# Mutating an antibody Fv against a DUF3887 domain

The starting design is an antibody Fv, with heavy (HC) and light (LC) chains, sitting across the strands of a DUF3887 domain-containing protein from Methanolinea sp. SDB.

Target: MIAFADPVTDNLMQGFSENNYTLYSRDFSVQMREGLDESVFEENRAMILSKIGPYVSRGDPVVTESGEYLIVRYPGEFVQEKDVEIRVVFRKGDDSHQVYGLWFNSPKLRS

Starting Fv: VH: EVQLQESGPSLVKPSQTLSLTCSVTGDSITRNYWSWIRKFPGNKLEYMGYINYSGKTDYHPSLKSRISITRDTSKNQYYLQLNSVTTEDTATYYCASDAGDVWGAGTTVTVSS VL: DIVLTQSPATLSVTPGDSVSLSCRASQSVQLFLHWYQQKSHESPRLLIKYATSLESGIPSRFSGSGSGTDFTLSINSVETEDFGMYFCQQDLMLLQTFGGGTKLEIK

Co-folded model of the target and the binder:
Amino acid sequence: MIAFADPVTDNLMQGFSENNYTLYSRDFSVQMREGLDESVFEENRAMILSKIGPYVSRGDPVVTESGEYLIVRYPGEFVQEKDVEIRVVFRKGDDSHQVYGLWFNSPKLRS
Amino acid sequence: EVQLQESGPSLVKPSQTLSLTCSVTGDSITRNYWSWIRKFPGNKLEYMGYINYSGKTDYHPSLKSRISITRDTSKNQYYLQLNSVTTEDTATYYCASDAGDVWGAGTTVTVSS
Amino acid sequence: DIVLTQSPATLSVTPGDSVSLSCRASQSVQLFLHWYQQKSHESPRLLIKYATSLESGIPSRFSGSGSGTDFTLSINSVETEDFGMYFCQQDLMLLQTFGGGTKLEIK
């Protein structure tokens, strides 16, 4: 079990909830910041809110290993959809616990 | 070591149902996402859909009206059912681990009268 | 739908050449971009996961770069065993999509 993943995920979800990119991106790797800058965050957040509403809570994750990465998948609840996957990607052996990927997936988010 | 193996018919007639089985060894199908993918003549790949660790499924929109993915956790197998096939469903069908990158060897299915 | 466009469609090279294969996504897929090799009559083989992470057992002459929308698979000094199809795949969305592929063939 990856003890650091829960607090990292809770922090970035707080950033999502508060519309705070600095908090949201606190643990992003350089590659992640390049792909998900503040402009992309604002666009993604607006789309997510419009389709599934605000974030409420998460459950316990399922962890899968893939090459050098750890894929942590949380069941998430949003106001307008209960079955959202929050996917957070970390790199094995990275003591700084950087986030290399982050996405939300559900039936309503598919357009 | 995770291994996947497809099984089922190699020939199906138009309008019938294509049914395939994926047998998984080396991991439990309750721990990951498990997919069906097909390769058409001409080397185009299409992701058909998945079944995840809790049994939840989702399907490619173009197939949604006629596809079903199910599982049997006691046999550690998951299944593809594709209804009302046409010759355009002729392809090599693969089962695959969604997070792991492990693929079965594939099974070629021809839809022909 | 996230569309992955691979270019070129065919790349003809002599063993020993170095090559780059391109994959462009219609919208950002972050690092959720993966590269596969498929030789005739074989199942796809994962080469690179998450844009840059070389899979175990894959020769170091393979490398990946990029993030967001523009990705590159590079092969330094192509060997005869490398000829075949190369596909990019995104799984940012759980309903994944694949690129149309690049055929790497002997000149």

Numbering is sequential along each chain, and residues without an HC or LC label belong to the target. HC Tyr33 rests on Arg73 and Glu85, LC Tyr50 covers Tyr69, Ile71 and Val89, and CDR-L3 reaches Arg87 and Trp103. All structures and binding effects here are computed from models, not measured. The parent is the best design so far.

## Round 1: LC Met93Gln

Variant LC Met93Gln has a predicted affinity close to the parent's. Methionine lies against Trp103 and Arg110, while glutamine only brushes Trp103, so that packing seems dispensable. The parent stays.

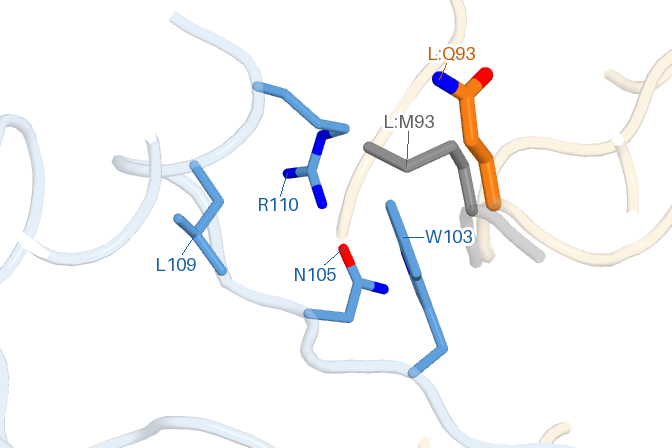
LC Met93Gln near Trp103 and Arg110, with the old side chain gray, the new one orange and target residues blue. Each close-up shows one of several predicted models, with close polar atoms joined by dashes; the description keeps to bonds found in a majority of the models.

## Round 2: LC Gln30Leu

Carrying LC Gln30Leu, the binder is greatly improved in predicted binding. This CDR-L1 position trades a hydrogen bond to the Leu102 backbone for packing against Leu36 and Trp103. Covering these hydrophobic side chains probably pays more than a polar bond that competes with water. This becomes the parent.

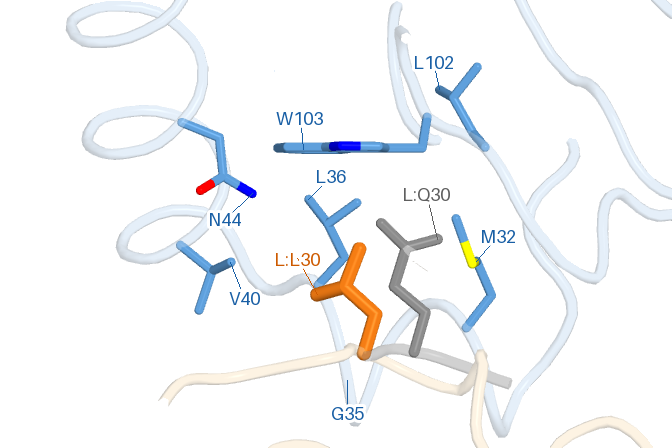
LC Gln30Leu with Leu36, Leu102 and Trp103.

## Round 3: LC Ser56Arg

The LC Ser56Arg form is predicted to grip the target more tightly. In CDR-L2, serine hardly reaches the loop residue Glu68. The longer, positive arginine lies against it and forms a salt bridge, the likely source of the gain. It is kept, although LC Leu30 loses touch with Leu36.

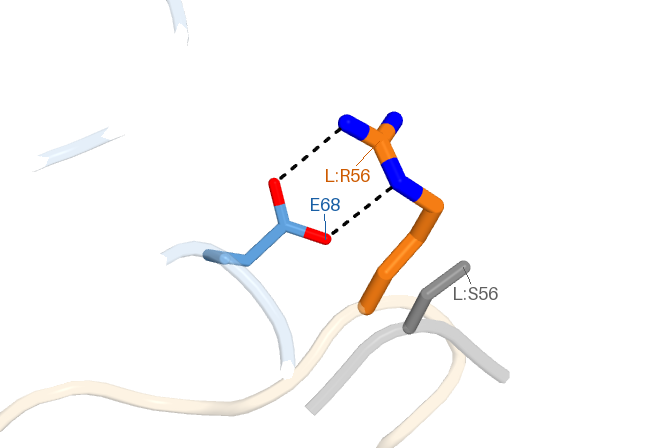
LC Ser56Arg beside Glu68.

## Round 4: HC Asn32Asp and LC Leu30Phe/Ser53Thr/Arg56Ser

Predicted binding with HC Asn32Asp and LC Leu30Phe/Ser53Thr/Arg56Ser worsens sharply, and no reliable pose emerges. The original residues contact Thr64, Trp103, Tyr69, Arg91 and Glu68. Undoing the arginine plausibly contributes, but the effects cannot be separated.

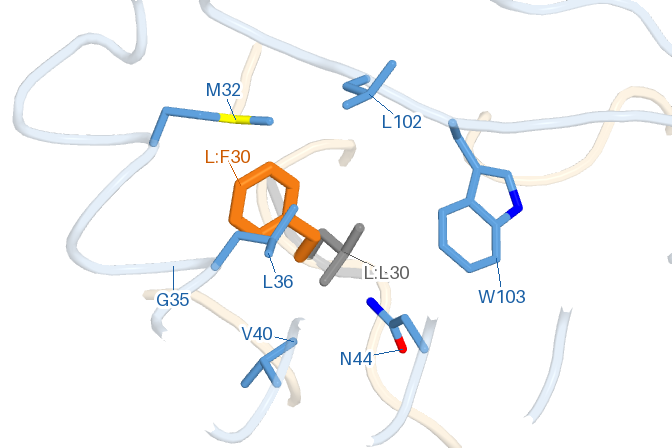
LC Leu30Phe, overlaid on the parent's pose, near Leu36 and Trp103.

## Round 5: HC Asn32Asp/Lys56Gly and LC Leu30Phe/Ser53Thr

Variant HC Asn32Asp/Lys56Gly with LC Leu30Phe/Ser53Thr has much lower predicted affinity. The pose shifts, HC Asp32 leaves Thr64, and HC Gly56 cannot keep the lysine's salt bridge to Asp83. LC Phe30 packs on Val89 and Trp103, while LC Thr53 bonds to Ser66 instead of Tyr69 and Arg91. No single culprit is isolated.

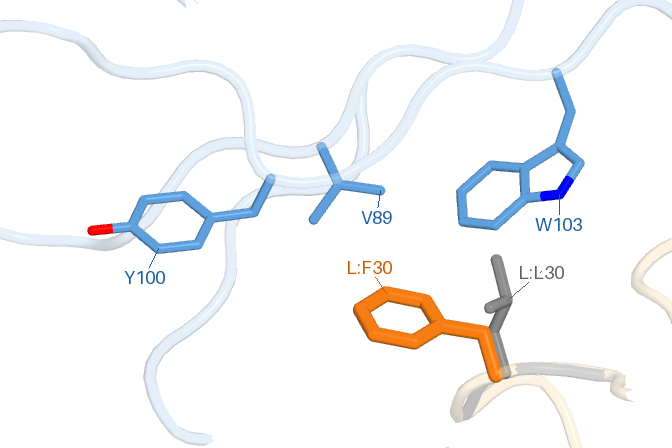
LC Leu30Phe near Val89, Tyr100 and Trp103, with the parent overlaid on the new pose.

## Round 6: LC Leu92Ala

Carrying LC Leu92Ala, the binder is severely impaired in predicted binding. This CDR-L3 leucine packs against Trp103 while its backbone bonds to Arg87 and Asn105. With alanine, the model cannot place the Fv reliably, suggesting that the larger side chain helps seat the loop.

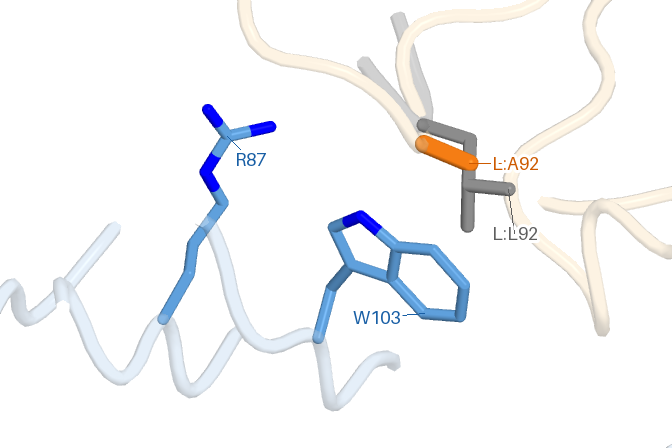
LC Leu92Ala with Arg87 and Trp103.

## Round 7: HC Asp58Tyr/Asp101Ser and LC Ser53Phe/Leu92Gln

The form with HC Asp58Tyr/Asp101Ser and LC Ser53Phe/Leu92Gln is predicted to grip far less tightly, and its placement is uncertain. The mutations remove side chains that bond to Arg110, Ser66, Gly67, Tyr69 and Arg91, and make Trp103's partner polar. Any of these could matter.

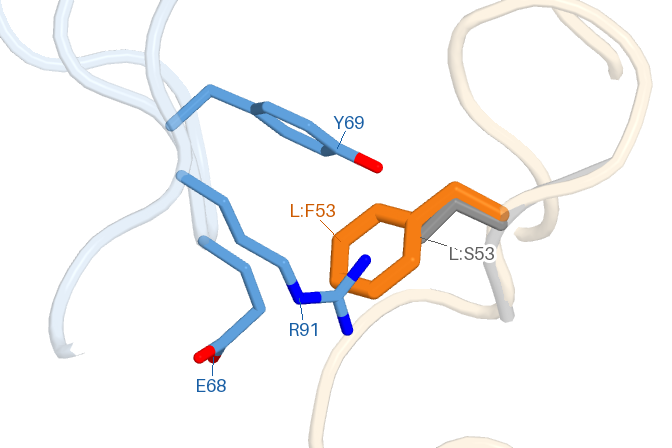
LC Ser53Phe, overlaid on the parent's pose, near Glu68, Tyr69 and Arg91.

## Round 8: LC Thr52His

Predicted binding with LC Thr52His roughly holds. The larger histidine rests on the helix residue Gln31, which threonine only grazes, but the added contact brings no clear benefit. The parent stays.

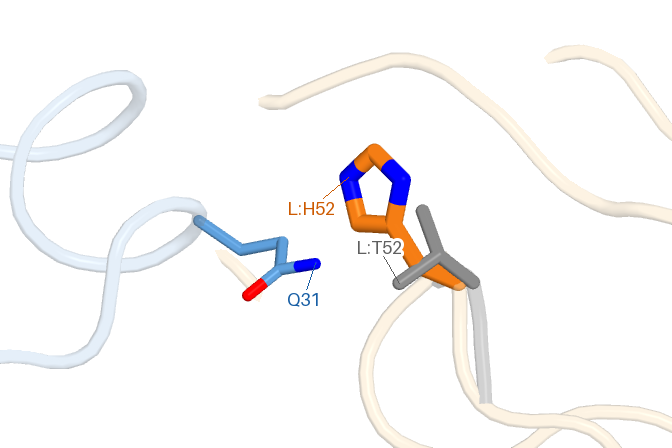
LC Thr52His beside Gln31.

## Round 9: LC Thr52His/Leu92Ile/Met93Gln/Leu94Asn

Variant LC Thr52His/Leu92Ile/Met93Gln/Leu94Asn has higher predicted affinity and becomes the parent. LC His52 meets Gln31, LC Ile92 preserves the leucine's contacts, and LC Gln93 lies against Arg110. LC Asn94 exchanges packing on Asn105 for hydrogen bonds to Arg73, Glu85 and Arg87, a charged patch that should suit an amide. HC Tyr33 switches its hydrogen bond from Glu85 to Arg73.

The mutations at LC 52 and 93 were each neutral alone in earlier rounds, which points toward LC 92 and 94, but the credit belongs to the set.

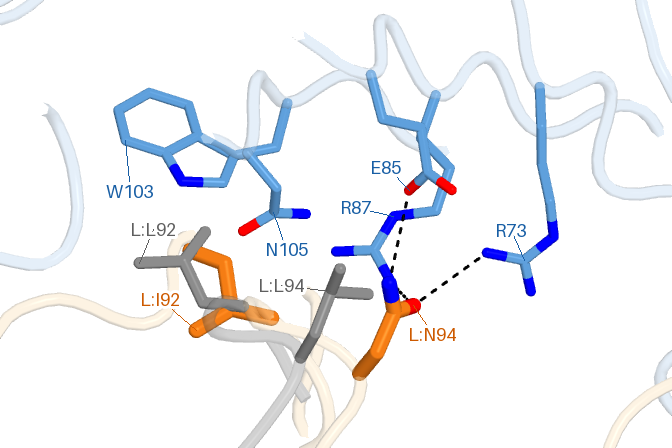
LC Leu92Ile/Leu94Asn with Arg73, Glu85, Arg87, Trp103 and Asn105.

## Round 10: LC His52Ser

Carrying LC His52Ser, the binder is essentially unchanged in predicted binding. Serine gives up most of the contact with Gln31, again suggesting that this position contributes little. The parent keeps histidine.

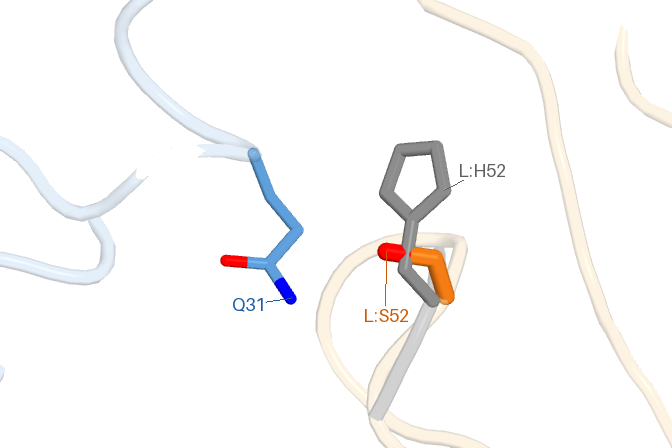
LC His52Ser beside Gln31.

## Round 11: LC Asp91Pro

The LC Asp91Pro form is predicted to grip much less tightly. The backbone bond to Arg87 disappears, the pose shifts, and HC Asn32 loses Thr64 and Glu65. Proline restricts the backbone and may bend CDR-L3 out of shape, though losing the negative charge could also matter.

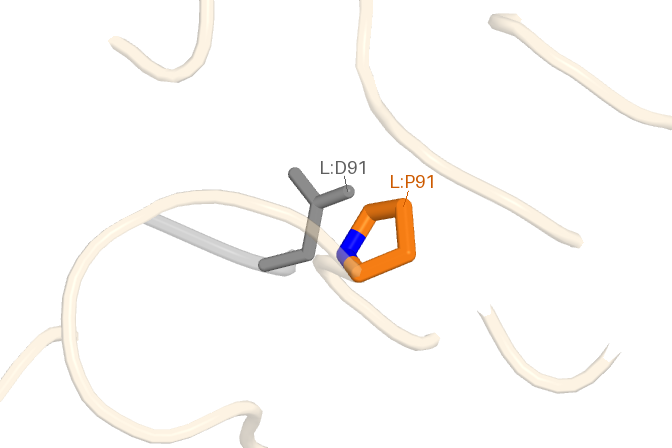
LC Asp91Pro, with no target residue near enough to show.

## Round 12: HC Arg31Ser/Ala99Leu and LC Leu31Phe/Tyr50Arg

Predicted binding with HC Arg31Ser/Ala99Leu and LC Leu31Phe/Tyr50Arg falls steeply, leaving no dependable pose. The HC positions have little target contact in the parent, whereas LC Leu31 covers Gln31 and Met32, and LC Tyr50 covers Tyr69 and Val89. Putting a charge on that last, largely hydrophobic patch is a plausible but untested cause.

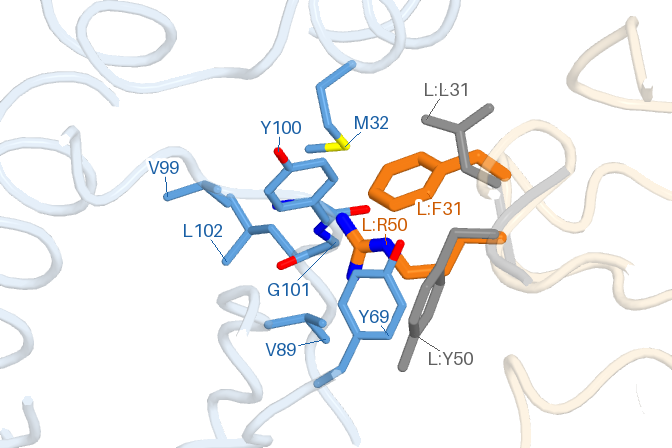
LC Leu31Phe/Tyr50Arg, overlaid on the parent's pose, near Met32, Tyr69 and Val89.

## Round 13: LC Ile92Pro

Variant LC Ile92Pro has lower predicted affinity. Proline still packs on Trp103 and bonds to Arg87, but its backbone bond to Asn105 gives way to one with Trp103, and LC Asn94 loses Glu85. The ring may supply some of the needed bulk while distorting the loop.

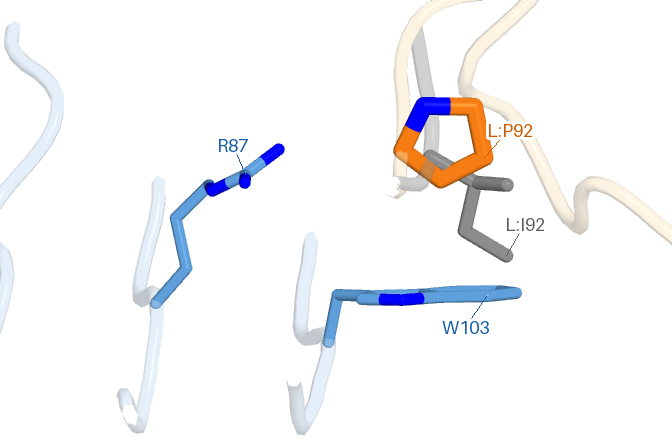
LC Ile92Pro with Arg87 and Trp103.

## Round 14: HC Asn32Arg/Asp101Gln and LC Tyr50Phe/Asn94Gly

Carrying HC Asn32Arg/Asp101Gln and LC Tyr50Phe/Asn94Gly, the binder is heavily impaired in predicted binding. The HC mutations lose hydrogen bonds to the Glu65 and Gly67 backbones, and LC Gly94 loses those to the charged patch. LC Phe50 keeps its packing and adds Ile71, so the combined polar losses look the likelier cause.

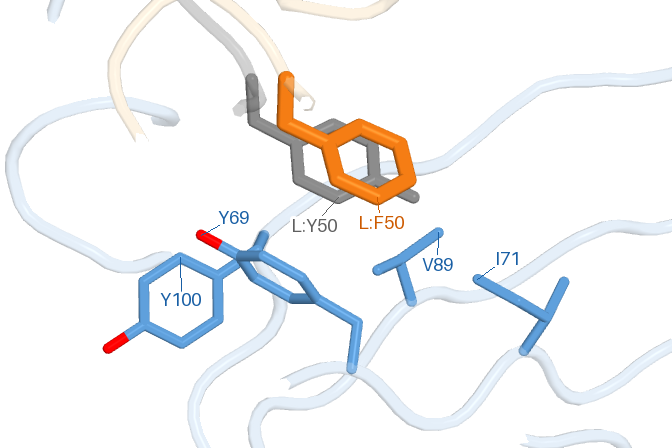
LC Tyr50Phe with Tyr69, Ile71 and Val89.

## Round 15: HC Tyr33Lys

The HC Tyr33Lys form is predicted to hold the target far more loosely. This CDR-H1 tyrosine packs against Arg73 and hydrogen-bonds to it. Lysine loses both interactions and brings a positive charge close to the arginine, probably adding repulsion.

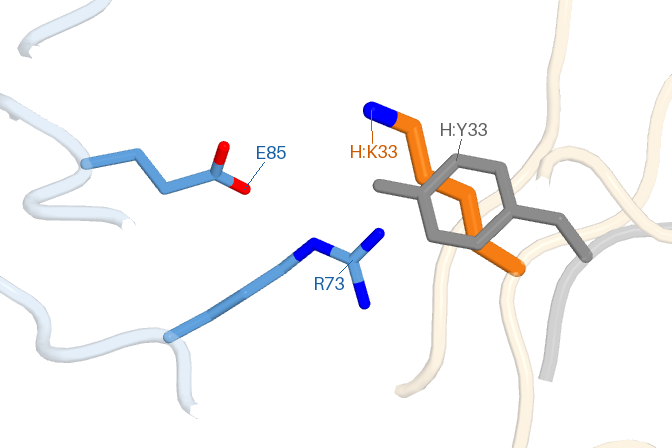
HC Tyr33Lys with Arg73 and Glu85.

## Round 16: HC Tyr33Pro

Predicted binding with HC Tyr33Pro worsens greatly. Proline touches Thr64 instead of Arg73, and LC Asn94 loses its bonds to Arg73 and Glu85. Since an uncharged replacement also suffers, losing the tyrosine itself probably matters, beyond any repulsion.

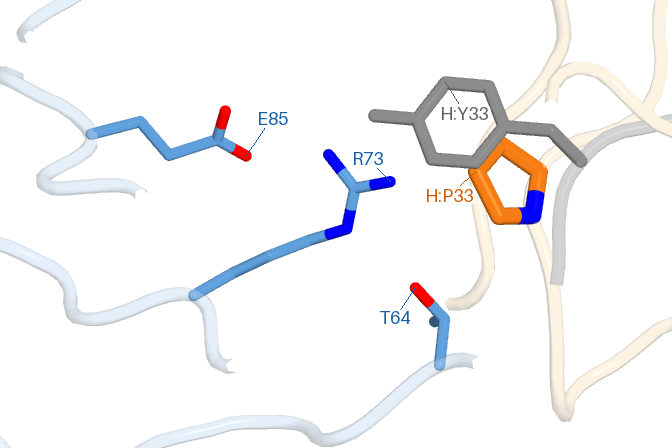
HC Tyr33Pro with Thr64, Arg73 and Glu85.

## Round 17: LC Leu31Pro

Variant LC Leu31Pro has reduced predicted affinity. Contact moves from Gln31 and Met32 to Gly101, and neighboring LC Leu30 slips off Trp103. A reshaped CDR-L1 may be giving up the packing gained in round 2.

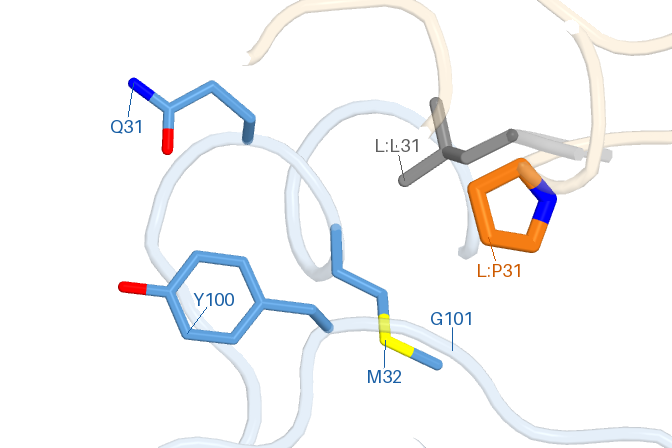
LC Leu31Pro with Gln31, Met32 and Gly101.

## Round 18: LC Asn94Asp

Carrying LC Asn94Asp, the binder is about unchanged in predicted binding, and the parent stays. Aspartate loses the amide's hydrogen bonds and sits near the like-charged Glu85, so the contacts don't explain the tie. It cautions against crediting those bonds alone for round 9.

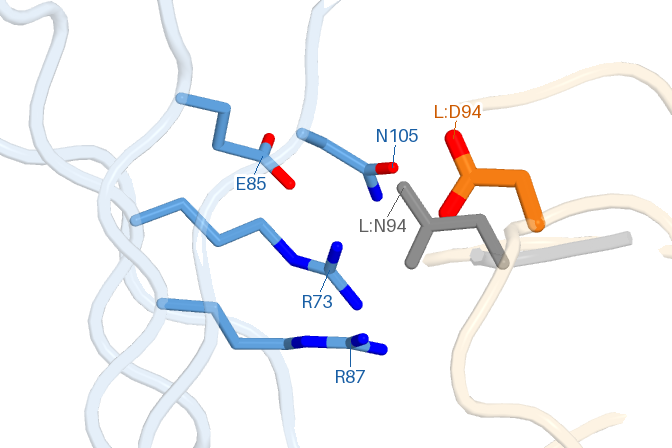
LC Asn94Asp with Arg73, Glu85 and Arg87.

## The resulting design

The best design comes from round 9. It carries LC Gln30Leu/Thr52His/Ser56Arg/Leu92Ile/Met93Gln/Leu94Asn, has a confidently modelled interface, and is predicted to bind far better than the start.

Final Fv: VH: EVQLQESGPSLVKPSQTLSLTCSVTGDSITRNYWSWIRKFPGNKLEYMGYINYSGKTDYHPSLKSRISITRDTSKNQYYLQLNSVTTEDTATYYCASDAGDVWGAGTTVTVSS VL: DIVLTQSPATLSVTPGDSVSLSCRASQSVLLFLHWYQQKSHESPRLLIKYAHSLERGIPSRFSGSGSGTDFTLSINSVETEDFGMYFCQQDIQNLQTFGGGTKLEIK

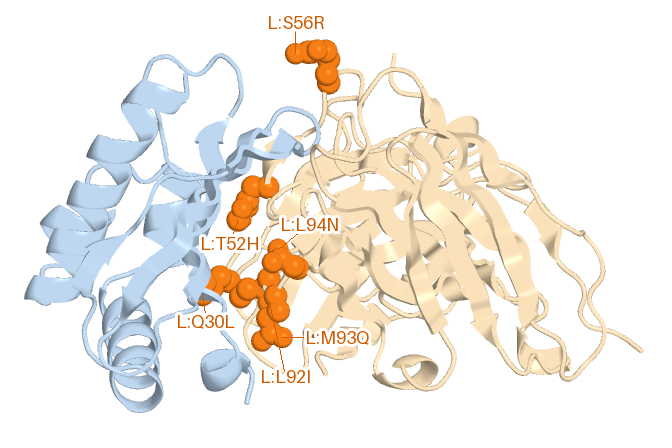
The final complex, with the target pale blue, the binder pale orange and mutated side chains as orange spheres.

## What this target wants from a binder

The predictions favor aliphatic packing around Trp103, with leucine at LC 30 and leucine or isoleucine at LC 92. They also favor arginine at LC 56 opposite Glu68, tyrosine at HC 33 against Arg73, leucine at LC 31 against Gln31 and Met32, and a CDR-L3 backbone able to bond to Arg87 and Asn105.

Keeping an aromatic at LC 50 and hydrogen bonds to the Glu65–Gly67 stretch looks sensible, though that evidence comes only from combined mutations. LC 52 and 93 appear tolerant, and LC 94 accepts asparagine or aspartate.

The predictions argue against shrinking LC 92 to alanine, placing lysine at HC 33 beside Arg73, and putting proline at HC 33 or LC 31, 91 or 92.